# Recognition of a Burkholderiales anti-sigma-factor antagonist by a nanobody

The target was an anti-sigma-factor antagonist from Burkholderiales, possibly a single domain of it: MAVTVERDSSGLCRIHVIGEMTIYTALELKGELLTPMAQGDAIEINLAAVSEIDAAGLQLLVLAKTEAQAQNKTLSLTDHSPAVLNMLELCDLEGFFGDTVLIHATE

The starting nanobody, numbered sequentially rather than by an antibody scheme, was: EVQLQASGGGLVQAGGSLRLSCAASRSISSDLFSGWYRQAPGKQRELVASILNSGTTIYPDSVKGRFAISRDNAENTVYLQMNSLKPEDTAVYYCNTVDSDFNDFWGQGTQVTVSS

Computed backbone of the complex, before any changes:
């Protein structure tokens, strides 16, 4: 599991999550996500390289969105991997994050 | 910390129903999620139901439509209603809860045995 952080001059914070978002990695991920969020006005979490996600990983994304909203910041999820798409669809949570999610299983 | 007490298991005939209870020693209303897992002899532990702090529920296909997880915050208790039980559901059932710091707490198992 790895996290990379990029910031641009407009204040956008891009966070790339690589690997597993599971109960085994969630505590480290919480720190890796919430720390850079404190310094930006807009947050983008790129999920293209997420290989596995469970309920702990999902709740971490919910926590991040909730924290951003509480601080009047925007947070979006981008480039959802197949694992992430499946979990969001299973939980009927696509609307909660406010992102446009394409359901590839329907073509 | 938290102590979880799982109960409600037993012997039941195929097609029958059981309701498992998981009583927590503290409030679990702010925990991130709680769930039920099962483990049959010689197999890995597998998820059977999870309930998120939002109330959203998660089920694998093997139990979807037959099992229902619920939470009673006033009683600090998570329930698993198991209907249309099959011999394949025979296992030790464990509950867990995960707090806001992602600490994972497990109850002792309760045996469910489904006879044909």
């Amino acid at each position: 599991m790895a996290v990379t952080v990029e910031r641009d001059s407009s204040g956008l914070c891009r966070i790339h999550v690589i690997g597993e978002m599971t109960i085994y990695t969630a505590l480290e991920l919480k720190g890796e996500l919430l720390t850079p969020m404190a310094q930006g006005d807009a947050i983008e979490i790129n999920l293209a390289a997420v290989s596995e996600i469970d309920a702990a990983g999902l709740q971490l994304l919910v926590l991040a969105k909730t924290e951003a909203q509480a601080q009047n910041k925007t947070l979006s999820l981008t480039d959802h991997s197949p694992a992430v798409l499946n979990m969001l669809e299973l939980c009927d949570l696509e609307g909660f994050f406010g992102d446009t999610v394409l359901i590839h299983a329907t073509e | 910390e938290v102590q979880l007490q799982a109960s409600g298991g037993g012997l039941v005939q195929a097609g029958g129903s059981l309701r498992l209870s998981c009583a927590a020693s503290r409030s679990i209303s702010s925990d991130l999620f709680s769930g039920w897992y099962r483990q049959a002899p010689g197999k890995q532990r597998e998820l059977v139901a999870s309930i998120l702090n939002s109330g959203t529920t998660i089920y694998p296909d093997s139990v979807k439509g037959r099992f229902a997880i619920s939470r009673d915050n006033a009683e600090n208790t998570v329930y698993l209603q198991m209907n249309s039980l099959k011999p394949e559901d025979t296992a030790v059932y464990y509950c867990n809860t995960v707090d806001s710091d992602f600490n994972d707490f497990w109850g002792q198992g309760t045996q469910v045995t489904v006879s044909s």

Nothing was measured experimentally; all structures and binding effects were computational predictions.

## The binder's CDR loops

The first candidate carried S100Q in CDR3 and was predicted to bind less strongly than the starting design, which served as the reference (the best design so far). Glutamine offered a longer polar side chain than serine, but neither molecule could be placed reliably on the target, so no contact explained the difference.

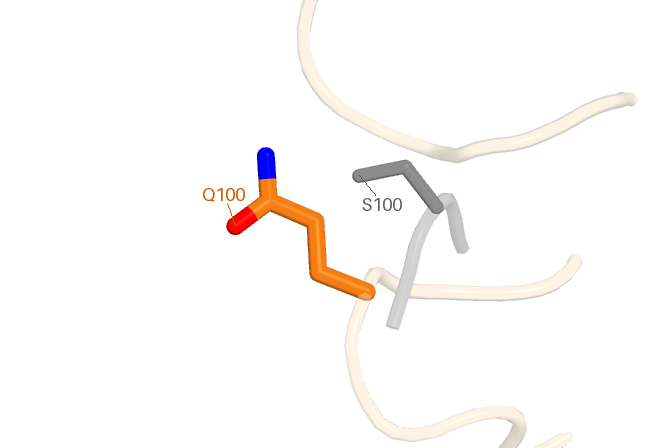
Close-up of S100Q, with the old side chain gray and the new one orange; target residues, blue in the close-ups, were too distant to be drawn here. Here and below, any dashes link polar atoms that lie close in one sampled model; the text counts only contacts that most of the models share.

F102L, also in CDR3, weakened predicted binding. Leucine kept the position hydrophobic while giving up the aromatic ring, and the binding mode was uncertain with either residue.

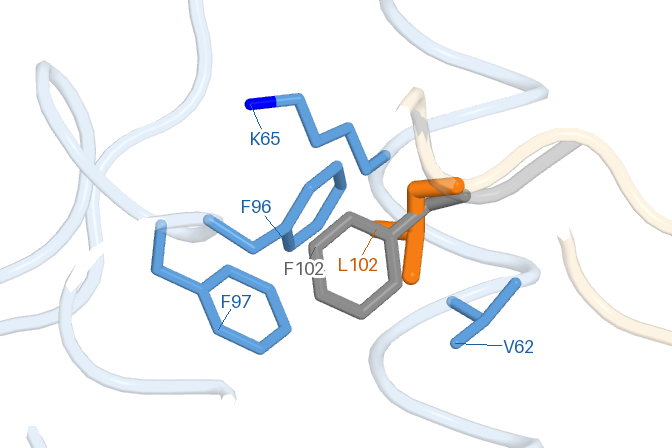
F102L with target V62, K65, F96 and F97, the reference laid onto the candidate's pose.

For modelled binding, F102W was detrimental. The larger indole ring left the nanobody's placement as doubtful as before.

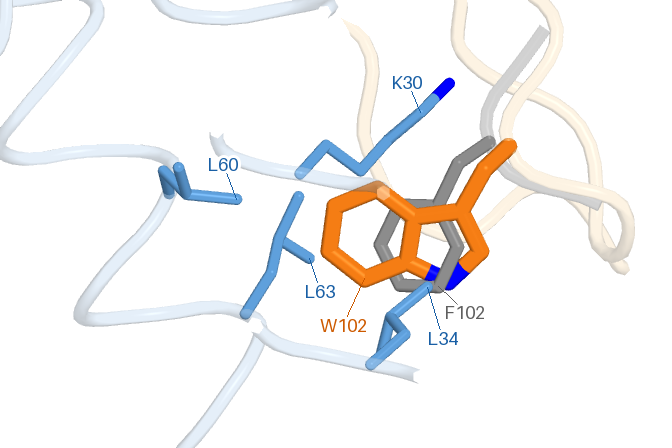
F102W with target K30, L34, L60 and L63, the reference laid onto the candidate's pose.

With D101Y, the binder was expected to bind less strongly. A negative charge in CDR3 gave way to an aromatic ring, and neither could be assigned a dependable partner on the target.

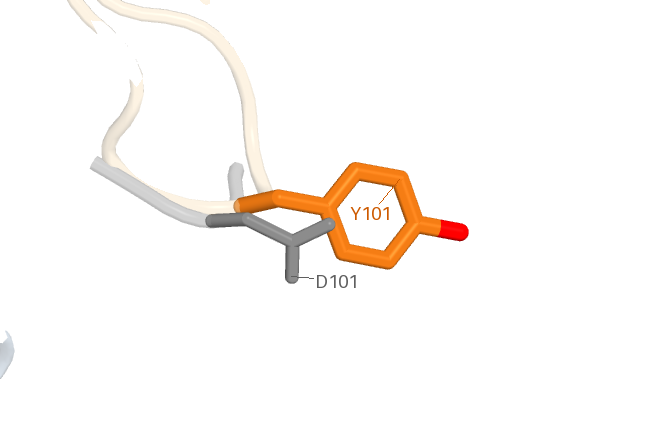
D101Y, the reference laid onto the candidate's pose, with no target residue in range.

F102E lowered computed affinity, again without a trustworthy pose. Since aliphatic, larger aromatic and charged replacements had all fared worse, the shape of phenylalanine may have mattered along with its hydrophobicity.

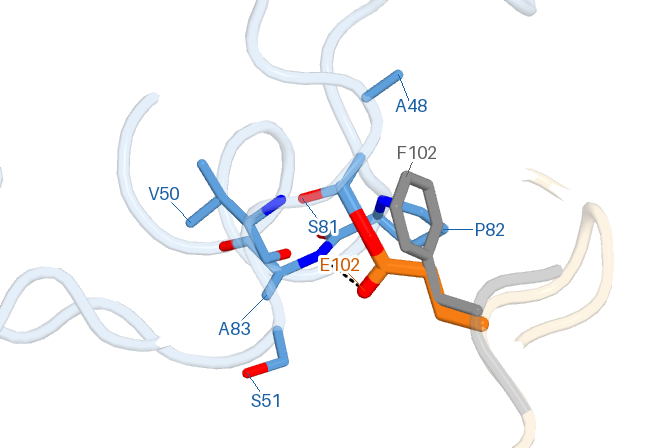
F102E with target A48, V50, S51 and S81 to A83, the reference laid onto the candidate's pose.

As far as predicted binding went, S50Y in CDR2 was unfavorable. Tyrosine retained a hydroxyl group on a much bulkier side chain, but the complex was too poorly defined to show whether it had room.

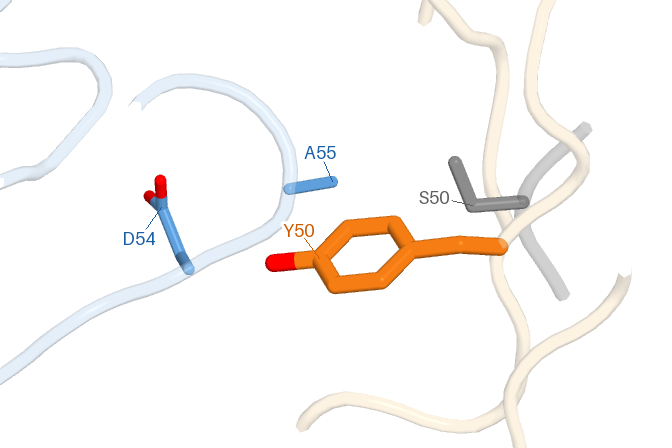
S50Y with target D54 and A55.

The candidate bearing S100G was predicted to hold the target less tightly. Glycine may have made CDR3 more flexible, although no reliable contacts supported this, and flexibility would not explain the earlier loss with glutamine.

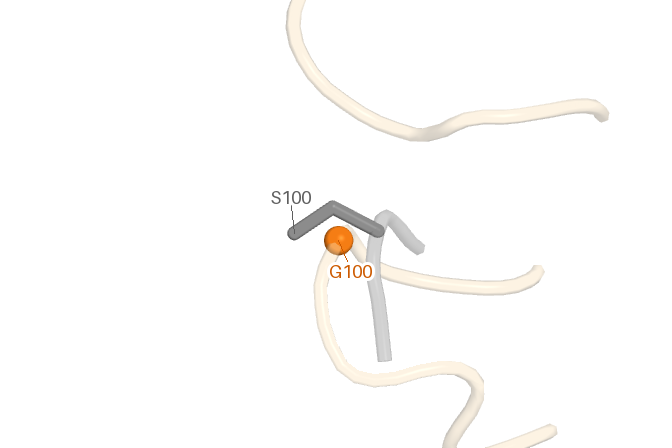
S100G, with no target residue near enough to draw.

S50F weakened modelled binding and left the orientation unresolved. Both aromatic residues tried here had lost to serine, which suggested that bulk was the difficulty, with or without a hydroxyl.

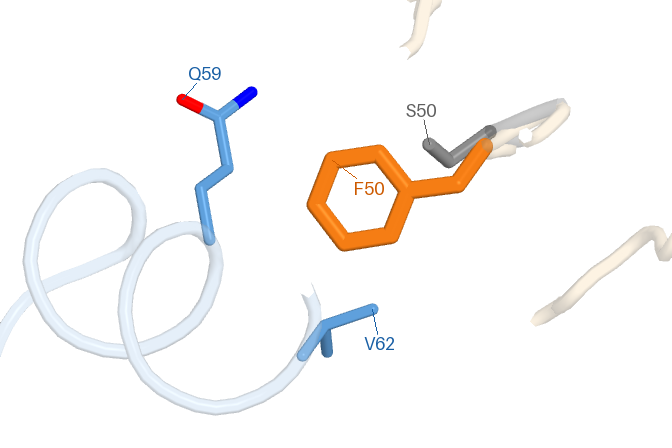
S50F with target Q59 and V62, the reference laid onto the candidate's pose.

In terms of computed affinity, S34M in CDR1 was detrimental. A small polar residue became a long hydrophobic one, with no credible interface to account for the effect. The starting design remained the reference.

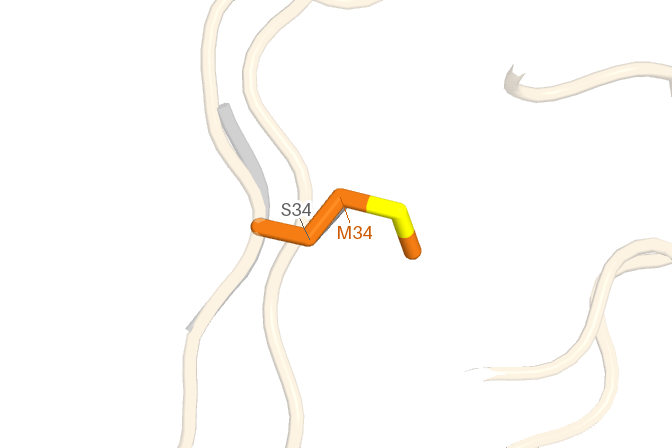
S34M, the reference laid onto the candidate's pose, with no target residue in range.

## Binder positions 32 and 56

With L32A in CDR1, the nanobody was predicted to bind more strongly, and this candidate became the reference. The complex now had a defined arrangement, in which A32 only grazed target Q59. So slight a contact was unlikely to supply much attraction. More plausibly, removing leucine's bulk let the loop or the surrounding surface settle against the target.

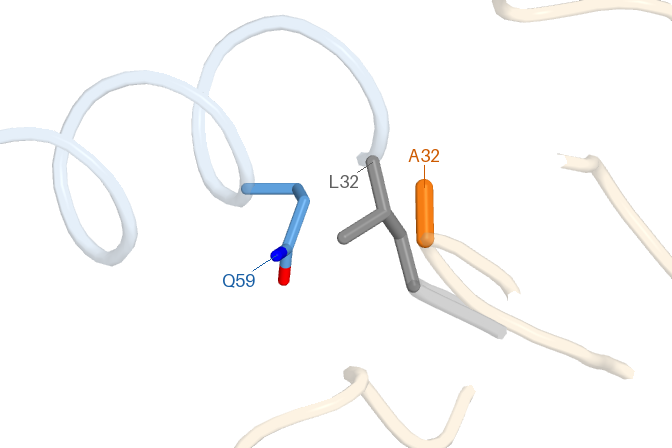
L32A with target Q59.

T56I in CDR2 greatly improved predicted binding and was carried forward with L32A. Threonine had rested against target L93, whereas isoleucine reached both L93 and F96. It kept threonine's beta branching but replaced the hydroxyl with hydrocarbon, an apparently better match for these two nonpolar loop residues.

The interface also shifted elsewhere. Binder I58 gained packing against target L90, and the backbone of binder Y59 formed a hydrogen bond with the backbone of that same leucine. A salt bridge between binder K64 and target D92 disappeared, as did a backbone hydrogen bond from binder S100 to target K30. The closer fit along CDR2 seemed to outweigh both losses.

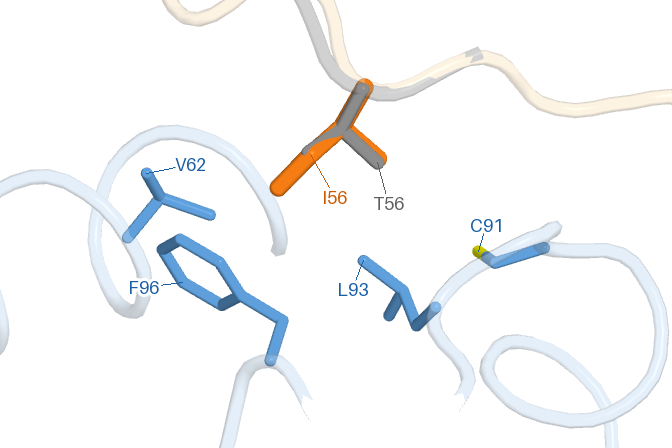
T56I with target V62, C91, L93 and F96.

## CDR3 beside target K30 and I23

For predicted binding, S100Q was essentially neutral in the L32A/T56I reference, and it was not retained. Serine had made only glancing contact with target K30, while Q100 formed a backbone hydrogen bond to it, and binder A32 settled more closely against target Q59. These added contacts brought no clear benefit. The same substitution had been unfavorable in the starting design, so its effect depended on the background.

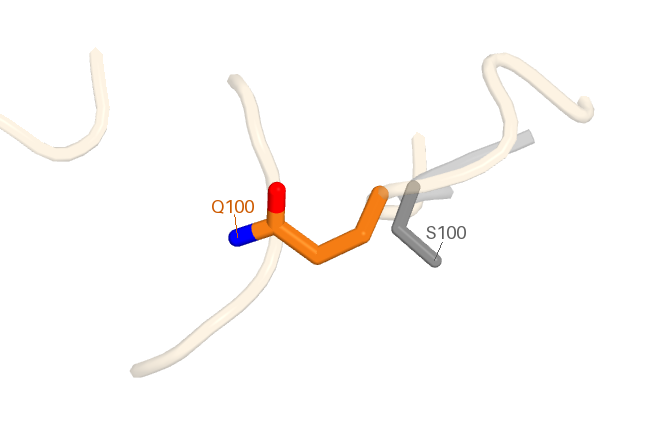
S100Q, with no target residue close enough to draw.

Given V98M, the binder was expected to bind far less strongly, and the reference stood. Valine had packed against target I23, but with methionine the nanobody no longer had a well-defined placement. The site probably suited a compact, branched side chain and could not accommodate a longer one, even though both were hydrophobic.

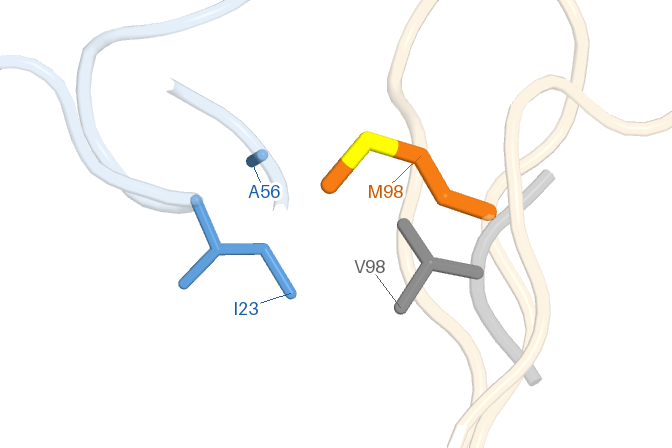
V98M with target I23 and A56.

## The CDR1 and CDR2 surfaces

F33L in CDR1 sharply weakened computed binding and was set aside. Leucine lay against target A55 and A56 just as phenylalanine had, so the contact partners alone did not explain the loss. Alanines leave a shallow surface on a helix, which a broad, flat ring may have covered more fully.

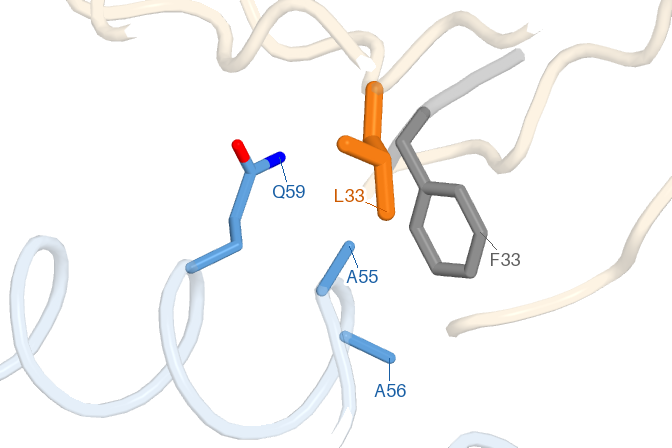
F33L with target A55, A56 and Q59.

As far as modelled binding went, Y59V in CDR2 was beneficial, and it joined L32A/T56I in the reference. The main-chain hydrogen bond with target L90 persisted, having no need of the tyrosine ring, and binder S100 regained its backbone hydrogen bond to target K30. Valine favors extended backbone conformations and may have steadied this segment. The recovered bond was a less convincing explanation by itself, since a similar one had accompanied the neutral S100Q result.

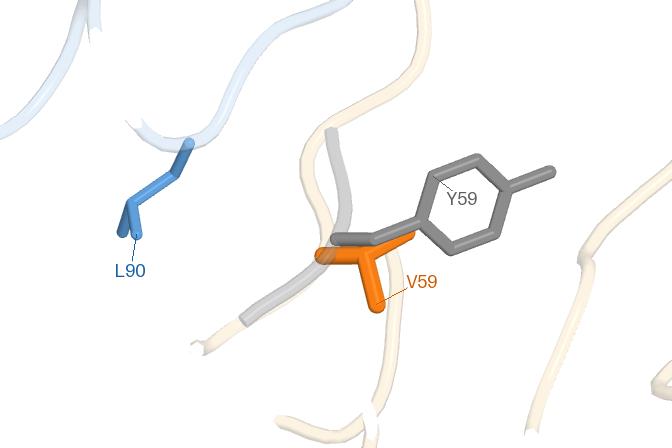
Y59V with target L90.

The candidate with A32P was predicted to bind much less strongly and was not kept. Alanine had only brushed target Q59, yet proline left the whole binding mode uncertain. Proline restricts the backbone and removes its amide hydrogen, so it may have distorted CDR1. Together with the leucine result, this suggested a position that needed a small residue compatible with the loop's shape.

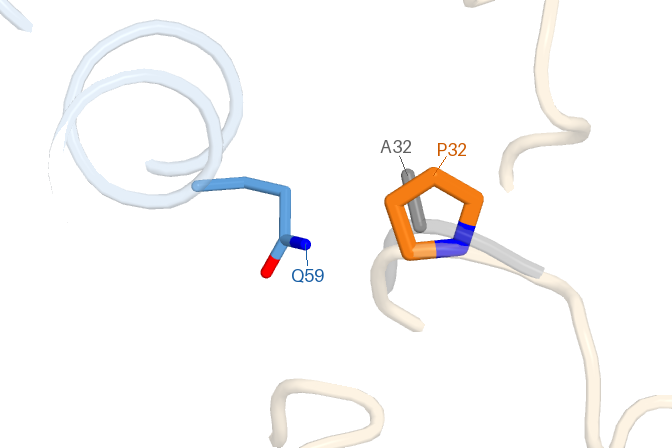
A32P with target Q59, the candidate laid onto the reference's pose.

F33R severely weakened predicted binding, leaving the reference unchanged. In that reference the phenylalanine covered target I23, A55 and A56, whereas arginine yielded no dependable complex. This nonpolar patch offered little to compensate for burying a charge. Because leucine had also done poorly, the preference appeared to be for the ring's shape as well as its hydrophobicity.

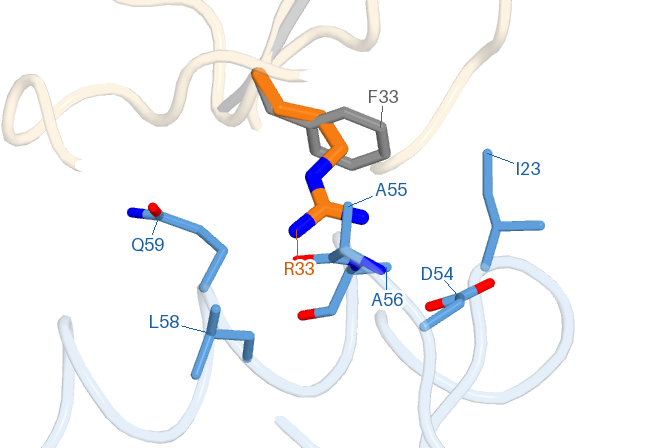
F33R with target I23, D54, A55, A56, L58 and Q59, the candidate laid onto the reference's pose.

## The interface as a whole

The best design, L32A/T56I/Y59V, had a confidently modelled interface and was predicted to bind far better than the starting nanobody.

Its sequence was: EVQLQASGGGLVQAGGSLRLSCAASRSISSDAFSGWYRQAPGKQRELVASILNSGITIVPDSVKGRFAISRDNAENTVYLQMNSLKPEDTAVYYCNTVDSDFNDFWGQGTQVTVSS

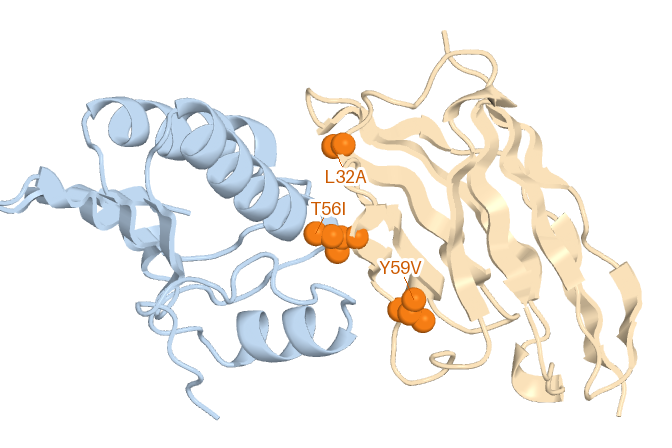
The final complex, with the target pale blue, the binder pale orange and the side chains that differed from the start as orange spheres.

The predictions favored a largely hydrophobic interface drawn from all three loops. In CDR1, the ring of F33 covered target I23, A55 and A56. In CDR3, compact V98 met target I23, and F102 lay against target A26, L27, A56 and L60. CDR2 supplied aliphatic side chains: L52 against target L58 and Q59, I56 against target L93 and F96, and I58 against target A55, L58, M87, L90 and C91. Binder L52 and I58 were never varied, so their roles rested on the modelled structure alone.

The polar contacts relied on the main chain. Binder T57 and V59 paired backbone to backbone with target D92 and L90, respectively. Framework K64 of the binder hydrogen-bonded to the backbone of target E89, and the backbone of binder S100 bonded to target K30.

Against this target, the predictions therefore favored alanine at binder position 32, phenylalanine at 33, and beta-branched hydrophobic residues at 56, 59 and 98. They argued most strongly against proline at 32, leucine or arginine at 33, and the longer methionine at 98. Nothing tried at 100 improved on serine. They also favored retaining S34, S50, D101 and F102, though more tentatively, because those positions were varied only while the binding mode was uncertain.